Side-chain swaps in a minibinder against archaeal RuvC

The starting design was an 81-residue minibinder that lay with its third strand paired to a strand of the target, the archaeal crossover junction endodeoxyribonuclease RuvC, and its first helix against a target loop.

Target sequence: MRSAPPGEGIVIGIDPGVARTGYGVLRRCDPYPTPLAFGCIETPSNHRPARRLLEIYEKISLLLDEYAPECLAMEQLFFSRNVTSAMHVSEARGVVLLAAEQRGIPVTEYTPNQVKLAVTGSGRADKHQVQEMMRRLLRLQELPRPDDAADGLAIALCHINMVR

Starting binder sequence: RETAAELAERLYEAAANEYPVVASSGNPDALRRFREAIRRLAEDPVEEEVIDFTDLKTGQRYRFLLSLRSGSIFLHVRVLN

Structure prediction before any mutation:
């Protein structure tokens, strides 16, 4: 037995990381998108790396099955000089890409500047400015938390703004 | 090897970022249920805890889900309607 069919106009934004993966789910609506869900997945540093990736995969898969989004949005990965962090983010990204591909969900990537510009009108906005604009645009009472979930919501909003 | 107290602390830390949503709801029962859910998960981390609450300022309904699975934490806030 199936629940309601996939929601038209649903976008999930993912901020991947092995220790913490954040996400936000928005439905396209006027004048502002409606937040449907947000949250994070935390994995303990003392688990085997493959186990941590499996936990991320399983939870992302559940989210994709529940919301059946028309698109999964992620931020493009740019290497800083912290190679270890970049490698771990790449692993988590791969897990997310796999889960989306298995379900035929298209993935779109945006630069950090695209996300900031879409949310605040400025590619130079700091994190607090992005979060405050997210609160206002989504008509929330408090800044979205945790920060990774707020980033997930911002990435989803970026997609909605960039694709009509 | 994690004691119940250590697990509770880790669950509180992981859920602390979702606390403003619960606290700002104006619903003191939501705060109490949130704390009780953390306590139950710390003592028996087999299941999920689900707390439905209404933001009394806006009427917006939320479902807060906290899940502990093999030491991994899943924090999910669903906006209902």
């Amino acid at each position: 037995m199936r629940s309601a069919p996939p929601g038209e106009g649903i976008v999930i934004g993912i901020d991947p990381g092995v220790a913490r993966t954040g996400y936000g789910v928005l439905r396209r609506c006027d004048p502002y998108p409606t937040p449907l869900a947000f949250g994070c997945i935390e994995t303990p540093s003392n688990h085997r790396p493959a186990r941590r990736l499996l936990e991320i995969y399983e939870k992302i898969s559940l989210l994709l099955d529940e919301y059946a989004p028309e698109c999964l949005a992620m931020e493009q990965l740019f290497f800083s000089r912290n190679v270890t962090s970049a490698m771990h983010v790449s692993e988590a990204r791969g897990v997310v890409l796999l889960a989306a591909e298995q379900r035929g969900i298209p993935v779109t990537e945006y630069t950090p500047n695209q996300v900031k510009l879409a949310v605040t009108g400025s590619g130079r906005a700091d994190k607090h400015q992005v979060q405050e604009m997210m609160r206002r645009l989504l008509r929330l009472q408090e800044l979205p938390r945790p920060d990774d979930a707020a980033d997930g919501l911002a990435i989803a909003l970026c997609h909605i703004n960039m694709v009509r | 090897r994690e004691t119940a107290a250590e697990l509770a602390e880790r669950l509180y830390e992981a859920a602390a970022n979702e606390y403003p949503v619960v606290a700002s709801s104006g619903n003191p029962d939501a705060l109490r249920r949130f704390r009780e859910a953390i306590r139950r998960l710390a003592e028996d981390p087999v299941e999920e805890e689900v707390i439905d609450f209404t933001d009394l300022k806006t009427g917006q309904r939320y479902r807060f889900l906290l899940s502990l699975r093999s030491g991994s934490i899943f924090l999910h806030v669903r906006v209902l309607n």

All structures and binding changes described here were computed, and none was measured experimentally.

Binder residues I73, L75, V77 and V79 made backbone hydrogen bonds with target E42, C40, F38 and L36, respectively. Between them, binder F74 rested against target Y23, I41, K59 and L63, binder H76 met target Y23 and Y67, and binder R78 formed a salt bridge with target E66. On the binder's helix, N17, P20 and S24 lay along the target loop bearing E142, R145 and P146. This design served as the current lead when the trials began.

With R10V/T58L, the first trial, the binder was predicted to bind far less avidly. Binder R10, in the first helix, had only grazed target P44, as binder loop residue T58 had grazed target Q141. The variant could not be placed reliably on the target, and such faint contacts did not explain why two hydrophobic replacements cost so much.

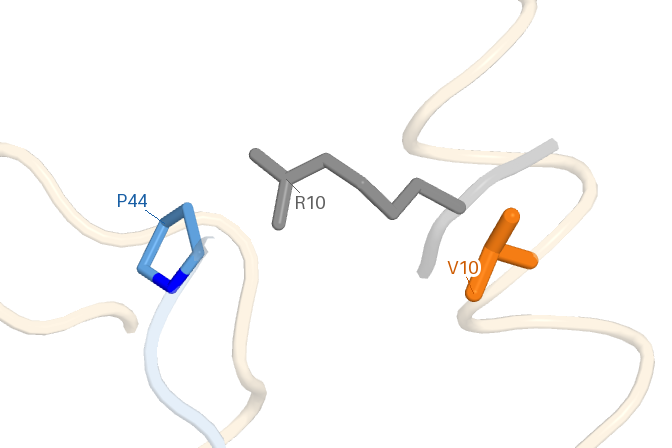
R10V is shown beside target P44, with the old side chain in gray, the new one in orange and the target in blue. Each close-up shows one of several predicted models, with close polar atoms joined by dashes; the text counts only contacts that most of the models share.

Trial 2 concerned R10W/T58E, and predicted binding worsened. The same binder positions now held a bulky aromatic ring and an acid, and again no dependable arrangement emerged. Both variants had removed the positive charge of R10, a possible common cause, although neither separated it from the swap at position 58.

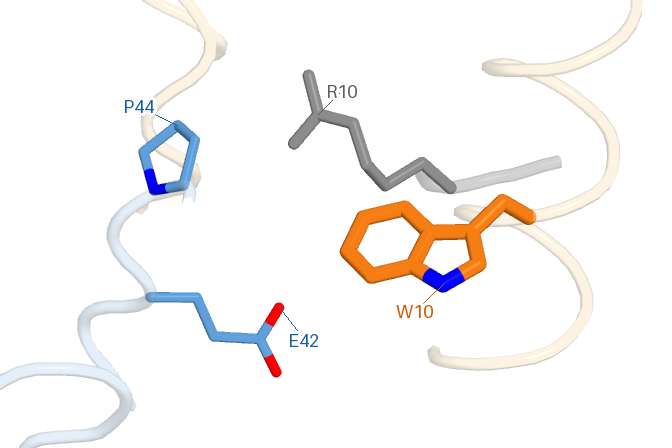
R10W is shown with target E42 and P44.

The binder with S70D/L75I, trial 3, was expected to bind less avidly than the current lead. Binder loop residue S70 had hydrogen-bonded to target R51, and binder L75 had leaned on target C40. The new contacts were uncertain. Aspartate could in principle have paired with R51, but the acidic E55 on the same target helix may have opposed it.

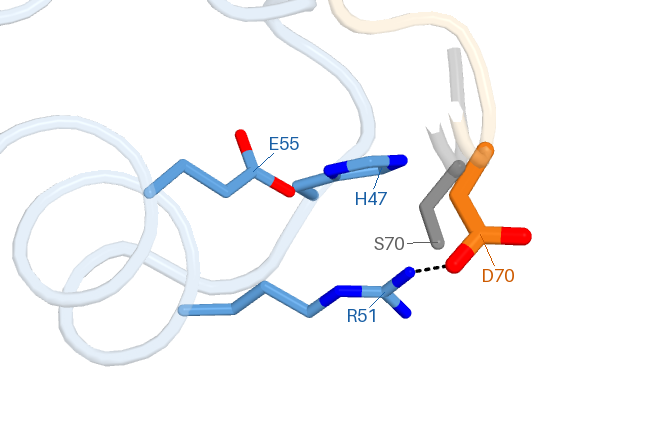
S70D is shown with target H47, R51 and E55.

Trial 4 set I73R/V77M against the current lead, and the variant's modelled binding was weaker. Both binder positions belonged to the paired strand, opposite target E42 and F38. Isoleucine and valine are β-branched and favor an extended backbone, so two long, flexible replacements may have suited the strand less well, though no trustworthy complex was available to confirm this.

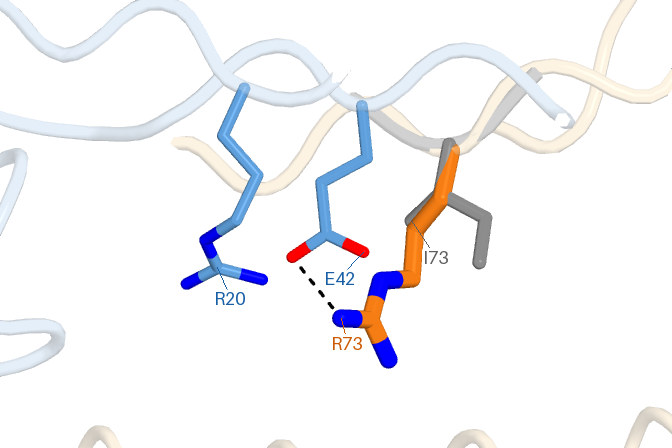
I73R is shown with target R20 and E42.

With R69Y/I73H/R78L, in trial 5, predicted binding fell sharply. The swaps removed a positive charge on the binder's second strand that had sat close to target K59, but also altered the residue paired with target E42 and abolished the salt bridge to target E66. Any relief from repulsion was apparently outweighed, and the binder's position became uncertain.

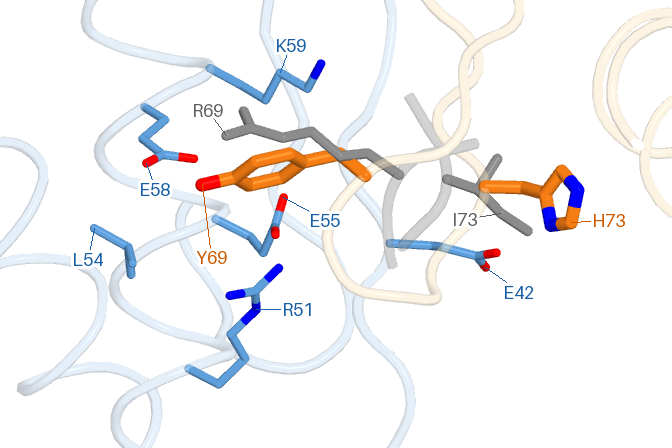
R69Y and I73H are shown with target E42, R51, E55 and K59.

Trial 6 examined N17S/P20A, and computed binding improved greatly. Binder N17 had rested on target R145 and P146, whereas the smaller S17 hydrogen-bonded to target D147. Binder A20 kept no steady contact where proline had touched target E142 and R145. Elsewhere, binder I73 gained packing against target E42, and binder S72 lost its packing against target E55. Proline lacks the amide hydrogen that a helix needs, so alanine may have steadied the helix while serine supplied a polar link to the loop. Their shares could not be separated, and both were carried forward in the current lead.

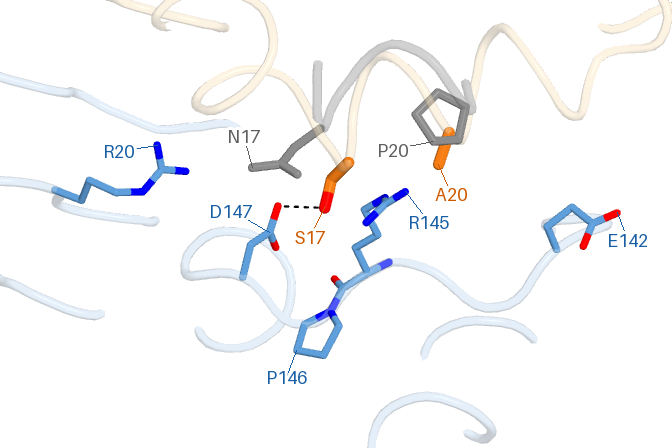
N17S and P20A are shown with target R20, E142, R145, P146 and D147.

The binder with R10N/S72K/R78W, trial 7, was expected to bind far less avidly than the current lead. In that lead, binder R10 and R78 formed salt bridges with target E42 and E66, and binder S72 hydrogen-bonded to target E55. The variant had no reliable placement. Lysine might have suited E55, but neither asparagine nor tryptophan could replace the charge of an arginine.

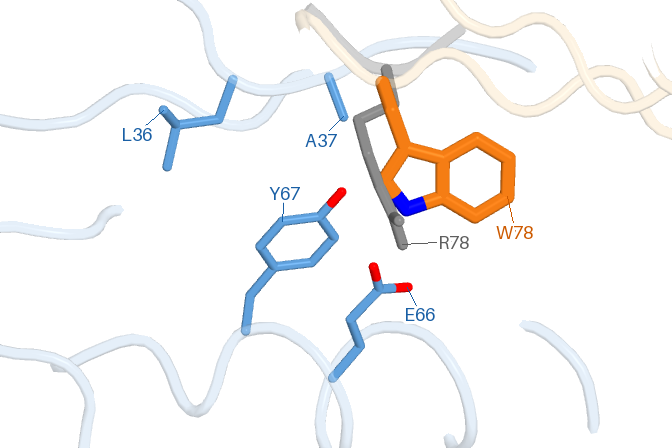
R78W is shown with target L36, A37, E66 and Y67.

Trial 8 compared R10L/H76M/V77H with the current lead, and the variant was modelled as much weaker, with its contacts unresolved. Leucine could not keep the salt bridge to target E42, and methionine was a poor substitute for the histidine ring that had hydrogen-bonded to target Y23 and Y67. A polar side chain also replaced the valine against target F38. Any of these could have contributed.

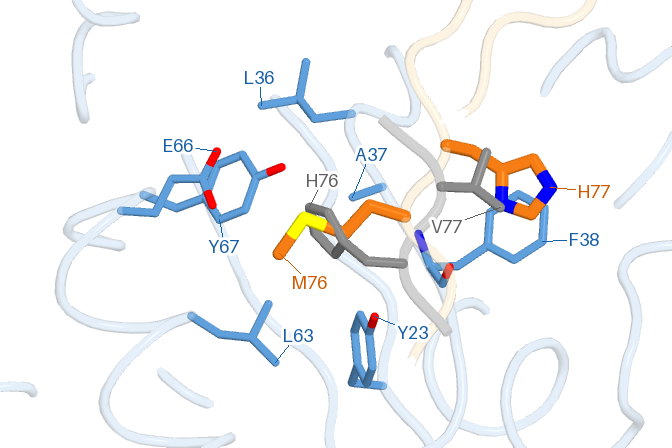
H76M and V77H are shown with target Y23, F38, L63 and Y67.

With E13S/E18Y/L75I, in trial 9, the binder was predicted to bind more avidly. Binder helix residue E18 had held a negative charge near target D147. Y18 instead lay against target F38, G39, C40, P144 and D147, hydrogen-bonding to D147 and the C40 backbone, while binder S17 gained packing against target R145. Binder position 13 still only brushed target R20, and I75 reproduced the contacts of leucine. Exchanging repulsion for an aromatic ring with a polar tip was therefore the likeliest source of the gain, although it was not tested alone. All three swaps entered the current lead.

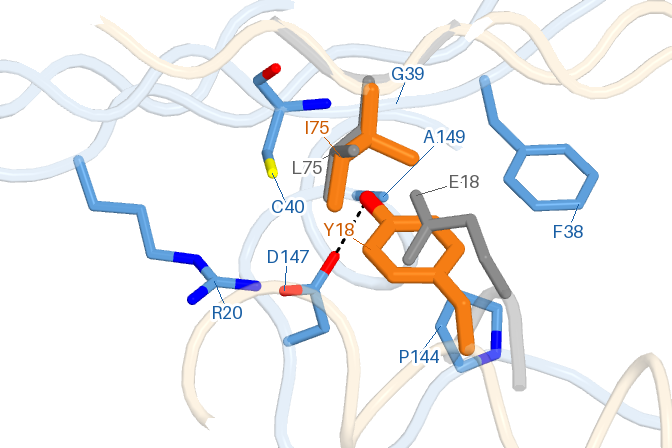
E18Y and L75I are shown with target F38, G39, C40, P144 and D147.

Trial 10 concerned F74Y/V77L, and predicted binding worsened. Binder Y74 stayed against target Y23, I41 and K59 and added a hydrogen bond to Y23. Binder L77 retained both backbone pairing and side-chain contact with target F38. The contacts did not explain the decline.

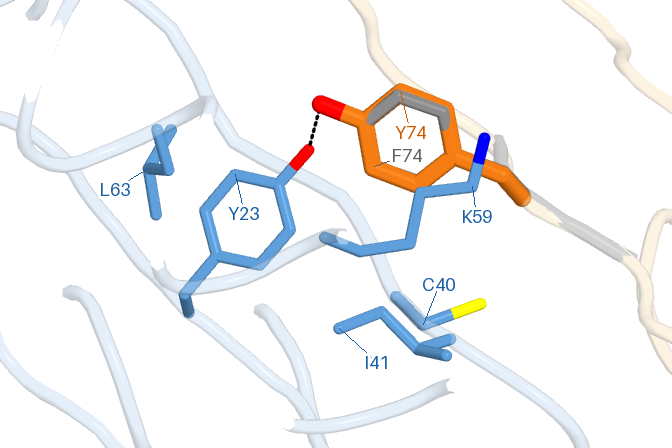
F74Y is shown with target Y23, I41, K59 and L63.

The binder with A20L/I73V, trial 11, was expected to bind less avidly than the current lead. Binder A20 by now touched target E142, and leucine did the same. Binder V73, one carbon smaller than isoleucine, kept its backbone bond to target E42 but no longer packed against it. The salt bridge from binder R10 to E42 also disappeared, as did the contact of binder S17 with target P144. A looser hold around E42 was a plausible cause.

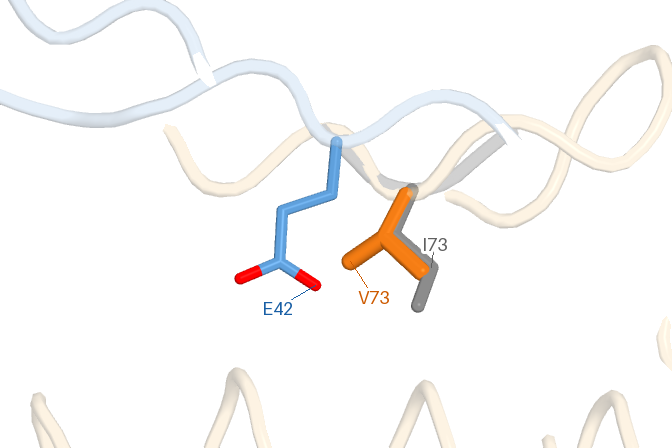
I73V is shown with target E42.

Trial 12 set I75S/V77P/R78M against the current lead, and computed binding was far weaker, with no credible complex. Serine removed hydrophobic bulk beside target C40, and methionine removed the charge facing target E66. Proline, unable to donate a backbone hydrogen bond, probably also disturbed the strand pairing at target F38.

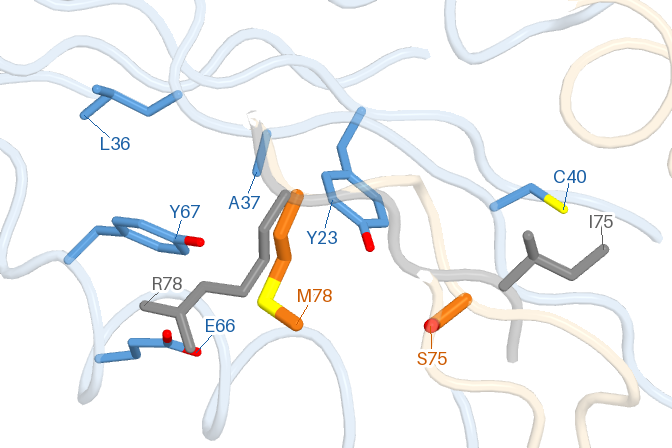
R78M and I75S are shown with target Y23, C40, E66 and Y67.

With S24A/V77G, in trial 13, the binder was predicted to bind about as before. Binder A24 still touched target E142. Binder G77 kept the backbone pairing with target F38 but lost the side-chain contact, while binder Y62 and F64 came to rest against that ring and may have compensated. The valine side chain thus appeared dispensable here, but neither swap was retained.

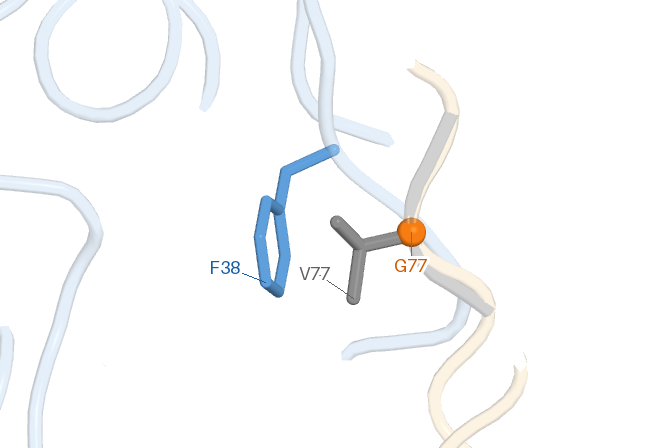
V77G is shown with target F38.

Trial 14 examined P45G/I75T, and modelled binding worsened. Binder loop position 45 had no lasting target contact in either form. Binder T75 preserved the backbone bonds but traded packing against target C40 for a hydrogen bond to its backbone. Binder Y18 also lost its packing on C40, and binder R10 its salt bridge to target E42. New contacts from binder T58 and S70 to target Q141 and R51 evidently did not compensate, suggesting that C40 was better served by a nonpolar neighbor.

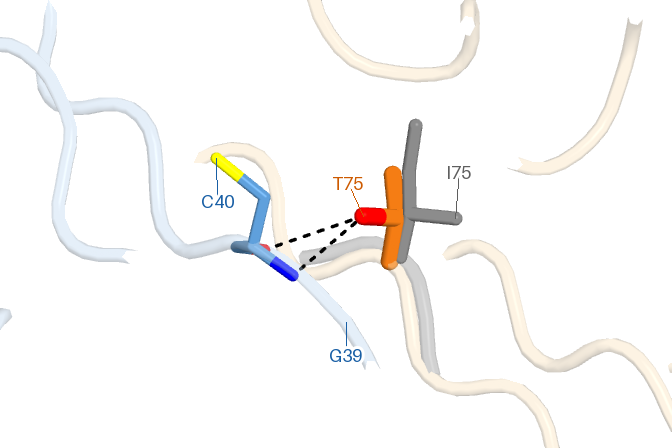
I75T is shown with target G39 and C40.

Trial 15 compared P45G/S72T with the current lead, and the variant was predicted to bind more tightly. Binder G45 again made no steady contact. Binder T72 packed against target E55, to which serine had hydrogen-bonded, while contacts from binder A14 to target R20 and binder S17 to target P144 lapsed. Threonine's extra methyl group and preference for strands may have helped. Because P45G had also appeared in the preceding, weaker variant, S72T was the likelier contributor. Both were kept.

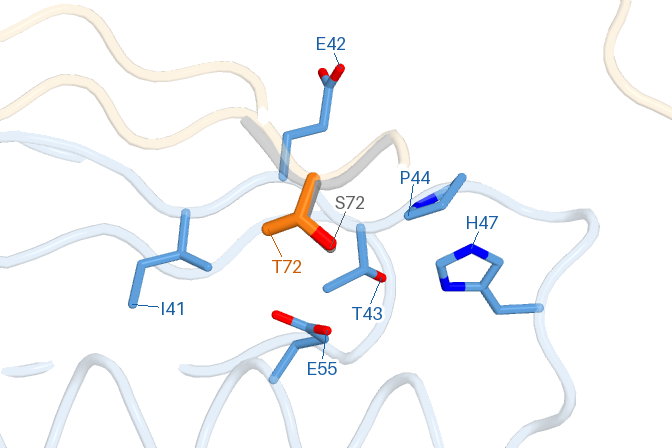
S72T is shown with target I41, E42, T43, H47 and E55.

The best design overall was this variant, which carried E13S/N17S/E18Y/P20A/P45G/S72T/L75I. Its interface was modelled with confidence, and its predicted binding far exceeded that of the starting design.

Final binder sequence: RETAAELAERLYSAAASYYAVVASSGNPDALRRFREAIRRLAEDGVEEEVIDFTDLKTGQRYRFLLSLRSGTIFIHVRVLN

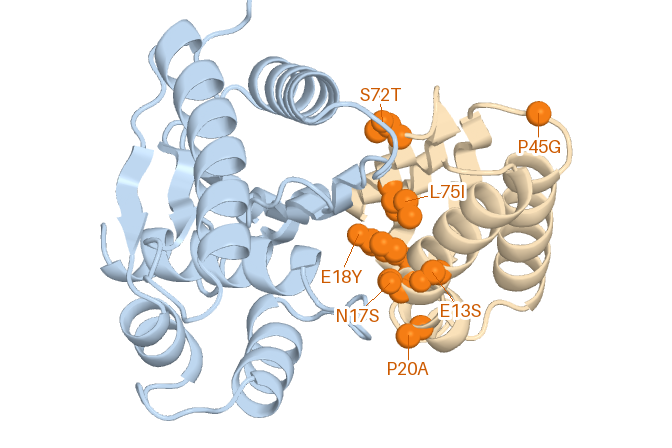
The final complex is shown with the target in pale blue, the binder in pale orange and the side chains that differ from the start as orange spheres.

Overall, the predictions favored a binder strand whose backbone at positions 73, 75, 77 and 79 paired with target E42, C40, F38 and L36. Along it, they favored threonine at 72, isoleucine at 73, phenylalanine at 74, an aliphatic residue at 75, histidine at 76 against target Y23 and Y67, and arginine at 78 opposite target E66. On the binder's helix, they favored arginine at 10 for target E42, small residues at 17 and 20 beside the target loop, and tyrosine at 18 reaching between that loop and the target strand. Although the swaps were always tested in combination, the predictions argued against losing either arginine, placing an acid near target D147, making position 75 polar, or putting proline in the contacting helix or strand.